# Mutational analysis of a minibinder against ribonuclease D

The surface that this 81-residue minibinder covers on ribonuclease D, from candidate-phyla bacteria, is formed mainly by helices and their neighbouring loops. It combines a patch of aromatic and aliphatic side chains with polar and charged groups, among them several arginines.

Target sequence: MRVKIIDTKEGLDKAVQKMKDETVLGLDTETRLFGNPPELCLVQIAAKTECWLIDPLAIEDISPLKEILEDPGIVKAIHFANFERAVLKPFGFELRGVFDTCTNSRKLRGRPACGGHNLKDVSLRELGIVMDKSYQRADWTVRPLTKGMKDYAALDAIVLVKLYEIFKGLKPRN

Starting binder: GIDHLEITLRQGRGISPFMQLVAEDVMKDRDDPDLDDEQREMVAAADALLKEGSNENAKAFTRAVAENLDIDIKITVVPDQ

Computed backbone of the complex, before any changes:
């Protein structure tokens, strides 16, 4: 899996052109909640073989992402999409083509014997992937991102693509 | 994703602008016939919060979100201004 930091407008434009070739992307964000509204610190977008870590603190205009985020022909796999819609709404994004992996986990699996429907539990149950919690309370405004922060942030987006592939085969929602 | 949910509330004011946006988005799902009981409780808590933006309702909605995701929460109440 190839992970790229995107911290320039030119880099974002190039990444968007690659994203357009995908039929499904995993989408996650990192925030700092001490702002009002919360500060968007990172946008993670994953394809099958590549993950882009987009730095909205370095890129003042992330509007090129609208071409991806608002395209209903590209699935965005998101865990508890209510959160991402709320985080992205102040930036003028109207997400379309959303596949909510949390909602679909509930629909397809009901009340599992162990764990719940948070991303960590779903990833372990469906994929056998153990997700690291070391960075859940990290300060995501820190730059440069450490290797551990990059790996954590990328994995959160990567697993969403894998979950989509499993869940769509069982009970397509859209 | 959300691994834990941490919110800050101003004493006596209730709703944070971010949690209001989350609640408004949750309300868009209210007519989905496939919601389970926990999701319906979260919708009800979102509805209550949007009708009355008290600290009590903000805490209840935050807890309902955390229960839906089986994650930890931290709620901090700070003085108004």
């Amino acid at each position: 899996m190839r992970v790229k930091i995107i911290d320039t407008k030119e880099g974002l434009d190039k990444a968007v052109q690659k994203m357009k070739d995908e039929t499904v992307l995993g989408l996650d964000t990192e925030t700092r909640l001490f702002g009002n509204p919360p500060e968007l610190c990172l946008v993670q977008i994953a394809a099958k073989t590549e993950c882009w870590l987009i730095d909205p603190l370095a890129i003042e205009d992330i509007s090129p992402l609208k071409e991806i985020l608002e395209d209903p022909g590209i699935v965005k796999a998101i865990h508890f999409a209510n959160f991402e819609r709320a985080v992205l709404k102040p930036f003028g994004f109207e997400l379309r083509g959303v596949f909510d992996t949390c909602t679909n986990s509930r629909k397809l699996r009901g009340r599992p014997a162990c764990g719940g429907h948070n991303l960590k539990d779903v990833s372990l149950r469906e994929l056998g992937i153990v997700m690291d919690k070391s960075y859940q309370r990290a300060d995501w405004t820190v730059r440069p991102l450490t290797k551990g922060m990059k790996d954590y942030a990328a994995l959160d987006a990567i697993v969403l693509v894998k979950l989509y592939e499993i869940f769509k085969g069982l009970k397509p929602r859209n | 994703g959300i691994d834990h949910l941490e919110i800050t509330l101003r004493q006596g004011r209730g709703i944070s602008p971010f949690m209001q946006l989350v609640a408004e988005d949750v309300m868009k799902d209210r007519d989905d016939p496939d919601l389970d009981d926990e999701q319906r409780e979260m919708v009800a808590a979102a509805d209550a919060l949007l009708k009355e933006g008290s600290n009590e309702n903000a805490k209840a909605f935050t807890r309902a979100v955390a229960e839906n995701l089986d994650i930890d929460i931290k709620i901090t109440v700070v003085p108004d201004q």

All structures and outcomes described here are computed rather than measured. Each trial introduces one or more mutations into the incumbent, the best design so far.

## 1. Position 69

The predicted effect of glutamate in place of Leu69 on binding is neutral. In the binder's third helix, leucine rests against target Phe80 and hydrogen-bonds through its backbone to target Asn118. Glutamate keeps the former contact and loses those bonds, but binder Asp70 gains a bond to Asn118, which may compensate. The starting design remains the incumbent.

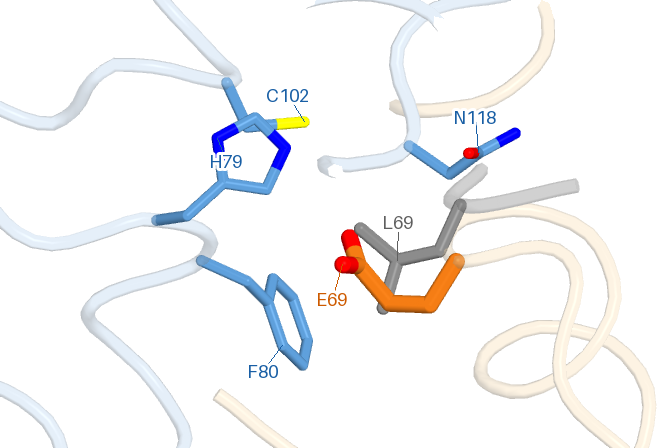
Glutamate in place of Leu69 near target Phe80 and Asn118, with the old side chain gray, the new one orange and target residues blue. Dashes in these pictures mark polar contacts in a single prediction; some don't hold up in repeat predictions, and the text doesn't count them.

## 2. Position 2

With valine in place of Ile2, the binder is expected to bind about as well as before. Both side chains meet target Phe83 from the binder's N-terminal loop, so the smaller branched residue apparently suffices against this ring. Valine is not adopted.

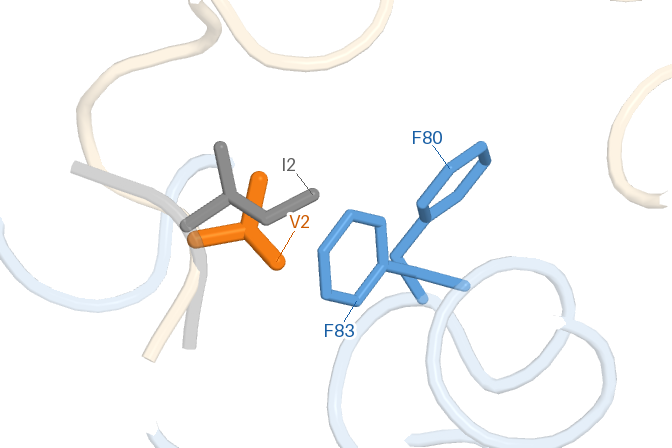
Valine in place of Ile2, with target Phe80 and Phe83.

## 3. Positions 6 and 72

With aspartate in place of Glu6 and proline in place of Asp72, the design ranks above the incumbent in predicted binding. In the binder's first strand, Glu6 only grazes target Leu33, whereas the shorter aspartate lies against target Arg137 and forms a salt bridge. Loop position 72, previously without lasting contact, now brushes target Gln136 and Arg137. Charge pairing or a stiffer loop could be responsible, but the two are not separated. Both mutations are carried forward.

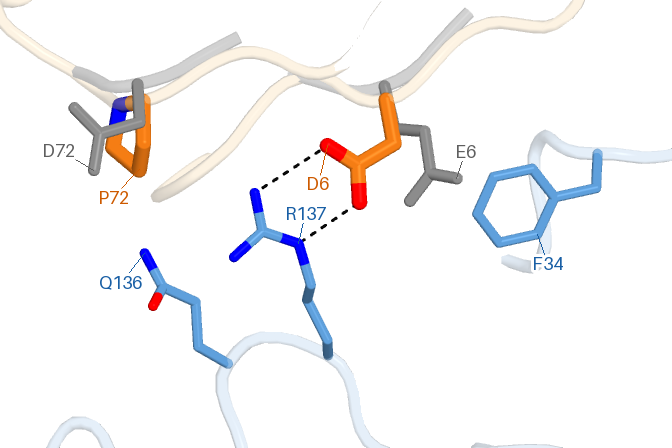
Aspartate in place of Glu6 and proline in place of Asp72, with target Phe34, Gln136 and Arg137.

## 4. Positions 22 and 42

Following the introduction of serine in place of Val22 and leucine in place of Met42, the modelled complex is far less stable. In the first helix, position 22 exchanges nonpolar contact with target Ala86 for a backbone hydrogen bond to target Asn82. In the second, leucine scarcely reaches target Phe80, against which methionine sits. Thinner hydrophobic packing is a plausible cause, though either mutation could dominate. Both are discarded.

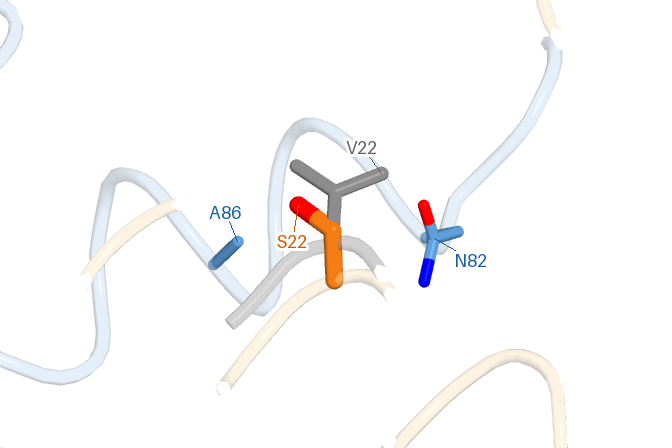
Serine in place of Val22, with target Asn82 and Ala86.

## 5. Positions 18 and 73

Carrying glutamate in place of Phe18 and threonine in place of Ile73, the modelled complex appears as stable as the incumbent. Phenylalanine projects from the first helix among target Leu33, Pro38, Phe83, Ala86 and Val87, and glutamate retains only Pro38. Strand position 73 stays marginal to target Arg137. New contacts elsewhere, including binder Ile7 with target Phe34, may offset the loss. Neither mutation is kept.

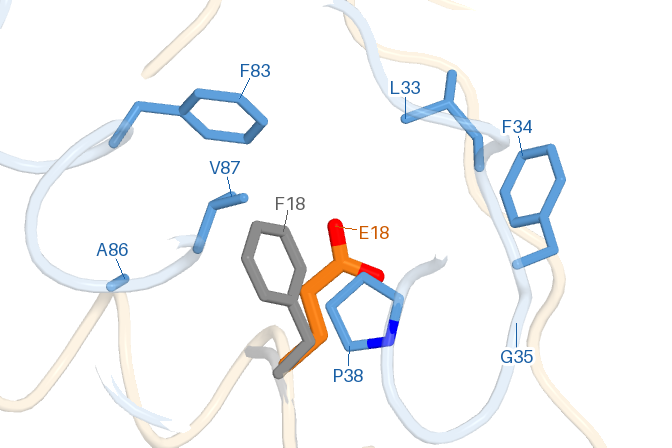
Glutamate in place of Phe18, with target Leu33, Pro38, Phe83 and Val87.

## 6. Position 18

The computed effect of glutamine in place of Phe18 is neutral. Glutamine keeps the ring's contacts with target Pro38 and Val87, reaches target Phe34 and hydrogen-bonds to the backbone of target Ala86. Binder Leu5, Ile7 and Met19 also settle against Phe34, suggesting that nearby nonpolar residues can make up for the missing ring. The incumbent retains phenylalanine.

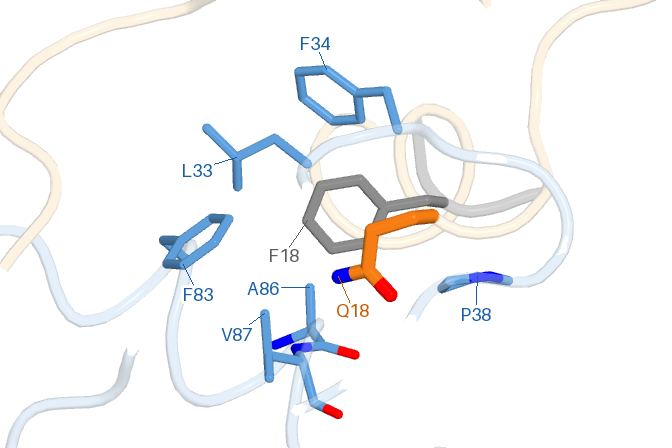
Glutamine in place of Phe18, with target Phe34, Pro38, Ala86 and Val87.

## 7. Position 4

With asparagine in place of His4, the binder is predicted to hold the target about equally well. This loop residue loses its close fit against target Gln136 and Arg137, but the smaller amide preserves the hydrogen bond to the Gln136 backbone. The imidazole ring therefore seems dispensable, although histidine stays.

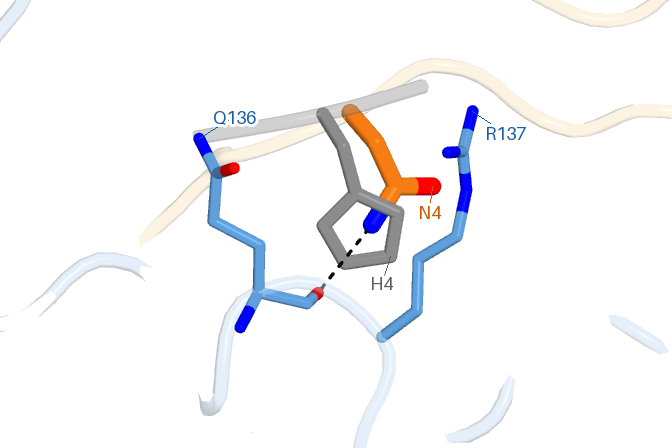
Asparagine in place of His4, with target Gln136 and Arg137.

## 8. Positions 68 and 70

With lysine in place of Asn68 and glutamate in place of Asp70, the design falls below the incumbent in predicted binding. In the third helix, lysine loses asparagine's side-chain hydrogen bond to target Arg106 and brings a positive charge beside it. In the following loop, glutamate bonds to target Asn118 through its side chain instead of its backbone, and remains near the like-charged target Asp121. Repulsion from Arg106 is a reasonable explanation, but is not isolated. The pair is rejected.

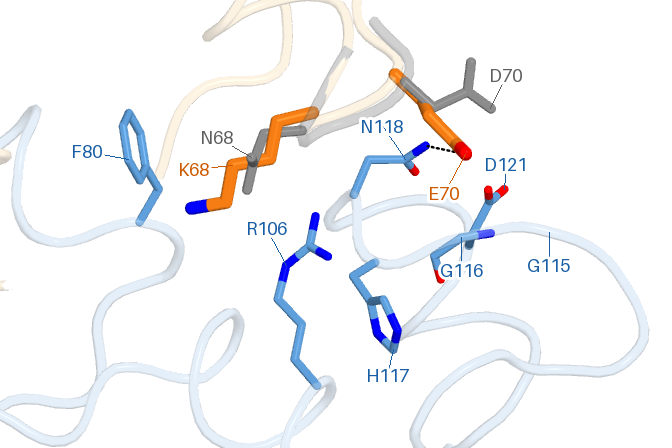
Lysine in place of Asn68 and glutamate in place of Asp70, with target Arg106, Asn118 and Asp121.

## 9. Position 2

With proline in place of Ile2, the complex is predicted to be more stable. Both residues lie against target Phe80 and Phe83, but the adjacent binder Gly1 now makes backbone hydrogen bonds to target Glu84 and the main chain of target His79. Proline restricts backbone rotation, and may thus position the terminus while preserving nonpolar contact. It joins the incumbent.

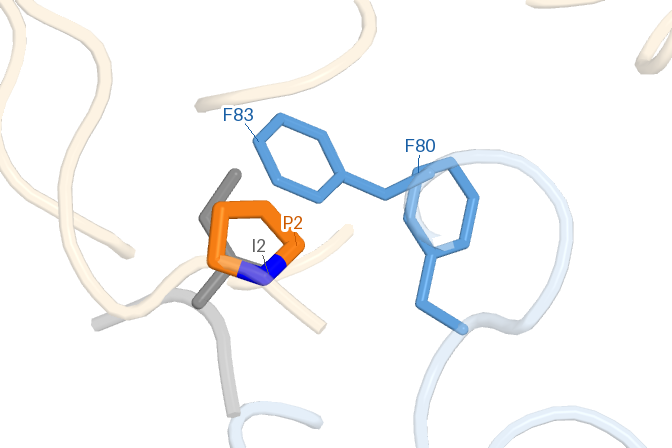
Proline in place of Ile2, with target Phe80 and Phe83.

## 10. Positions 6 and 18

Carrying glutamine in place of Asp6 and arginine in place of Phe18, the modelled complex appears less stable than the incumbent. Glutamine gives up the salt bridge to target Arg137 and meets target Leu33. Arginine leaves the hydrophobic cluster, hydrogen-bonding to target Thr31 and Arg32 and pairing with target Glu39. These polar gains apparently fail to repay the combined losses, and neither mutation is retained.

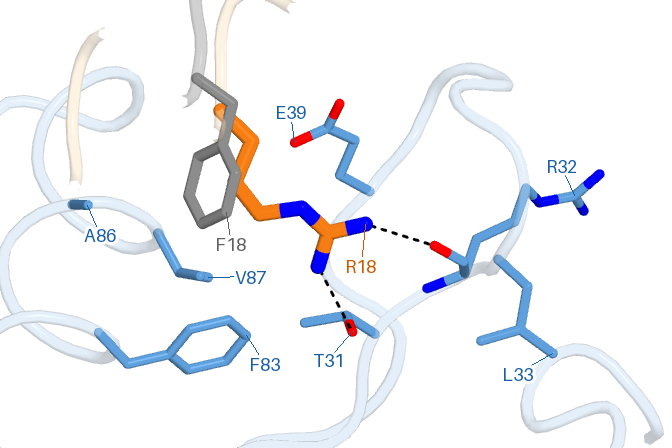
Arginine in place of Phe18, with target Thr31, Arg32, Glu39 and Phe83.

## 11. Position 25

Glutamate in place of Asp25 has a neutral effect on predicted binding. The longer acid still lies along target Asn82 and Arg85 from the first helix, but loses the hydrogen bonds to the former and the salt bridge to the latter. The contacts do not clearly explain this tolerance. Aspartate remains.

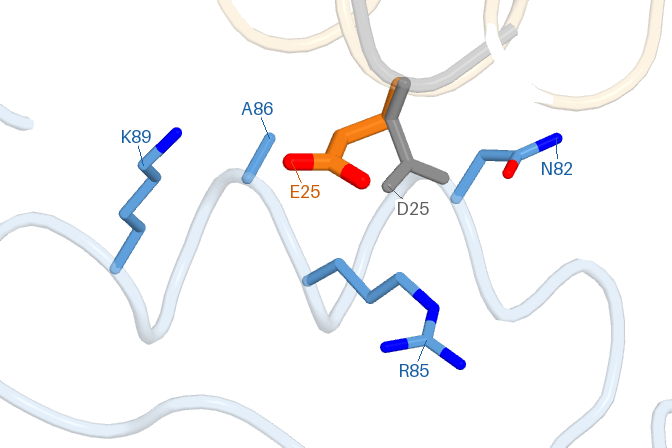
Glutamate in place of Asp25, with target Asn82 and Arg85.

## 12. Positions 34 and 36

With glutamate in place of both Asp34 and Asp36, expected binding is about the same. In this binder loop, position 34 loses its salt bridge to target Lys107, while position 36 keeps its bridge to target Arg106 and fits more closely against it. The lost ion pair may contribute little, as is common where water competes. The incumbent is unchanged.

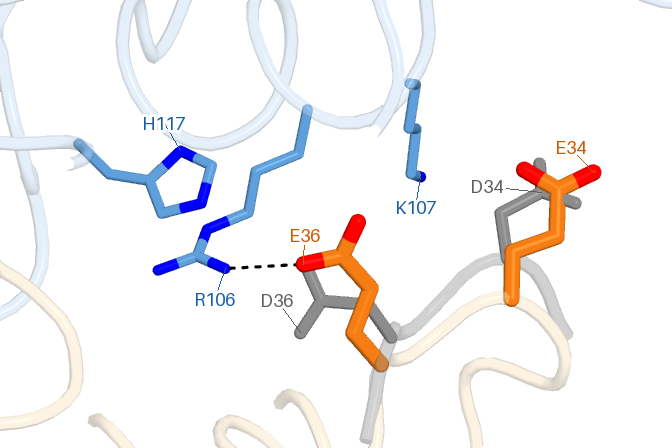
Glutamate in place of Asp34 and Asp36, with target Arg106 and Lys107.

## 13. Positions 22 and 68

With leucine in place of Val22 and methionine in place of Asn68, the design ranks above the incumbent in computed binding. Leucine keeps valine's contact with target Ala86 and extends to target Phe80 and Asn82. Methionine forgoes the side-chain hydrogen bond to target Arg106 but keeps the backbone one, and lies against both Arg106 and Phe80. Fuller burial of that aromatic ring plausibly explains the gain, although neither mutation is tested alone. Both are carried forward.

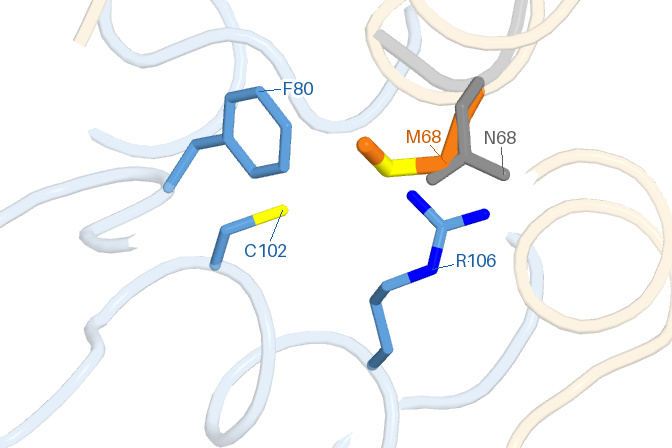
Methionine in place of Asn68, with target Phe80, Cys102 and Arg106.

## 14. Positions 4 and 34

Following the introduction of phenylalanine in place of His4 and asparagine in place of Asp34, the modelled complex is about equally stable. Phenylalanine still covers target Gln136 and Arg137, without histidine's hydrogen bond, and asparagine touches target Lys107 without a salt bridge. The bridges from binder Asp6 to Arg137 and binder Asp32 to Lys107 also disappear, suggesting that none is essential here. The mutations are set aside.

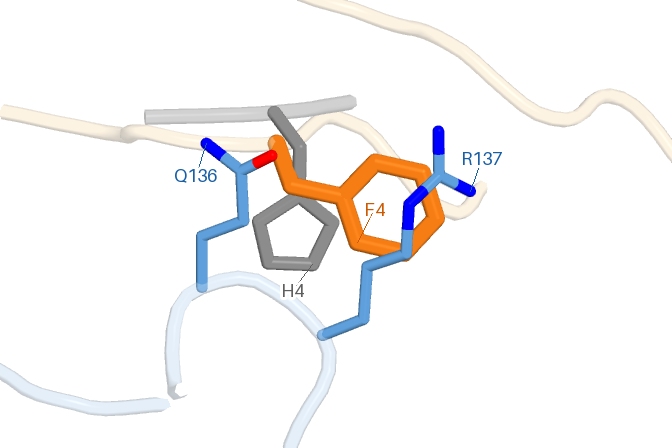
Phenylalanine in place of His4, with target Gln136 and Arg137.

## 15. Positions 7 and 8

Carrying valine in place of Ile7 and serine in place of Thr8, the predicted complex appears as stable as the incumbent. Position 7 only skims the target with either residue, and serine loosens threonine's contact with target Phe34. This stretch of the first strand seems to tolerate smaller side chains. Neither is adopted.

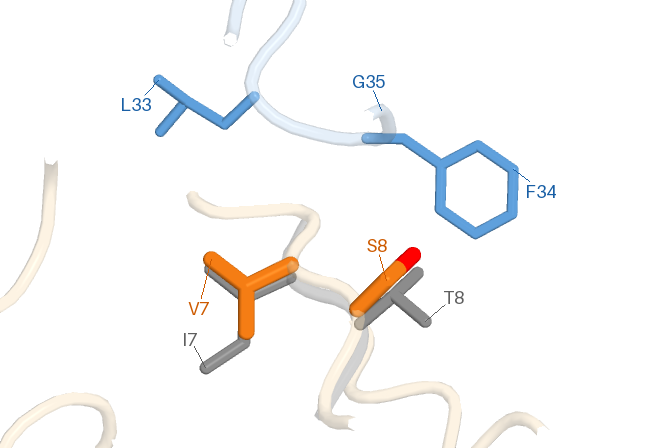
Valine in place of Ile7 and serine in place of Thr8, with target Leu33, Phe34 and Gly35.

## 16. Position 74

The predicted effect of arginine in place of Lys74 is neutral. From the second strand, lysine hardly reaches target Arg137, whereas arginine lies against it. Added contact and closer positive charges may cancel, and lysine stays.

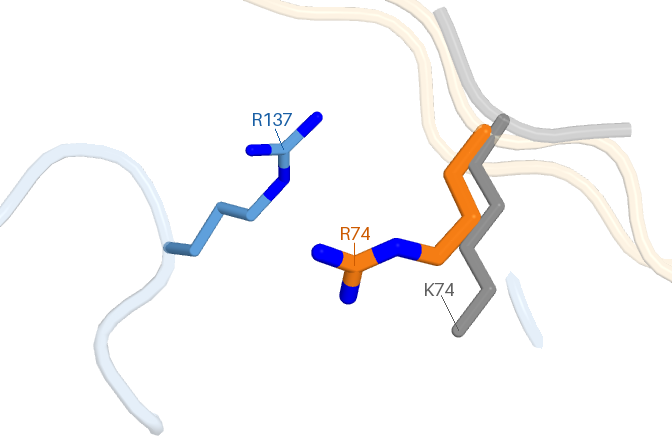
Arginine in place of Lys74, with target Arg137.

## 17. Positions 3 and 38

With histidine in place of Asp3 and glutamine in place of Glu38, the binder is expected to bind much as before. In the N-terminal loop, histidine gives up bonds to target Gln136 and Tyr152, but meets target Leu119 and turns a like-charge encounter with target Asp156 into a hydrogen bond. In the second helix, glutamine trades salt bridges to target Arg106 and Arg111 for a hydrogen bond to Arg106. Gains and losses may balance, and the incumbent stands.

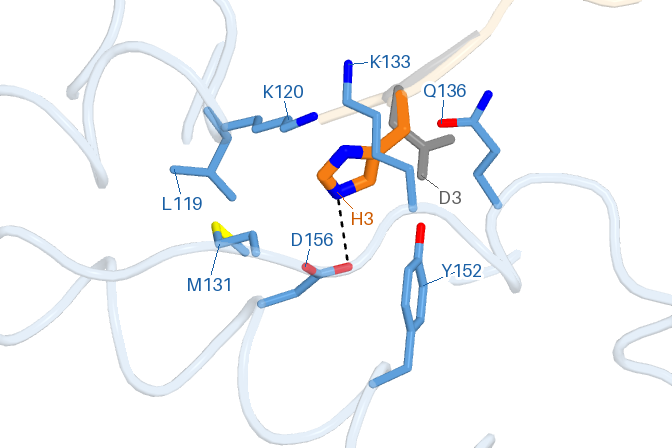
Histidine in place of Asp3, with target Leu119, Gln136, Tyr152 and Asp156.

## The resulting design and the target's preferences

The best design carries Pro2, Asp6, Leu22, Met68 and Pro72. It is predicted to bind far better than the starting design, and its interface is modelled with confidence.

Final binder: GPDHLDITLRQGRGISPFMQLLAEDVMKDRDDPDLDDEQREMVAAADALLKEGSNENAKAFTRAVAEMLDIPIKITVVPDQ

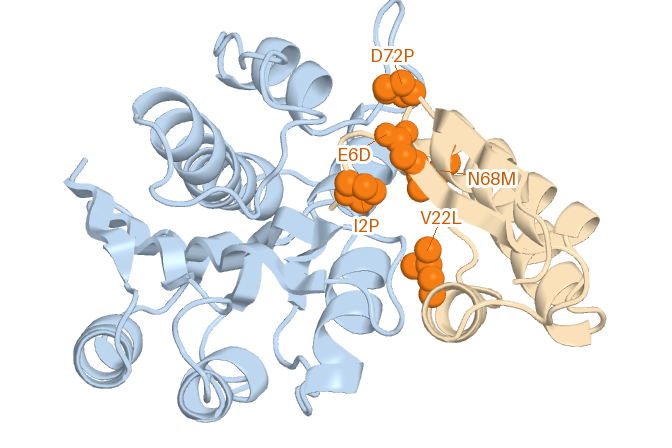
The final complex, with the target pale blue, the binder pale orange and side chains that differ from the start as orange spheres.

The predictions chiefly favor nonpolar enclosure of target Phe80, provided by binder Pro2, Leu22, Met42, Val65, Met68 and Leu69, although position 69 accepts glutamate. Proline at position 2 is the only individually isolated improvement. Leu22 with Met68, and Asp6 with Pro72, are favored as pairs.

Around this centre, binder acids face target Arg85, Arg106, Lys107, Arg111 and Arg137, yet several of their salt bridges can be lost without predicted cost. Binder position 4 accepts an amide or an aromatic ring, and position 18 accepts glutamine despite its hydrophobic surroundings.

The combinations to avoid are Lys68 with Glu70, which sets a positive charge beside target Arg106; Gln6 with Arg18, which sacrifices an ion pair and hydrophobic contact together; and above all Ser22 with Leu42. At binder positions 22, 42 and 68, the predictions favor hydrophobic side chains long enough to reach the target's Phe80.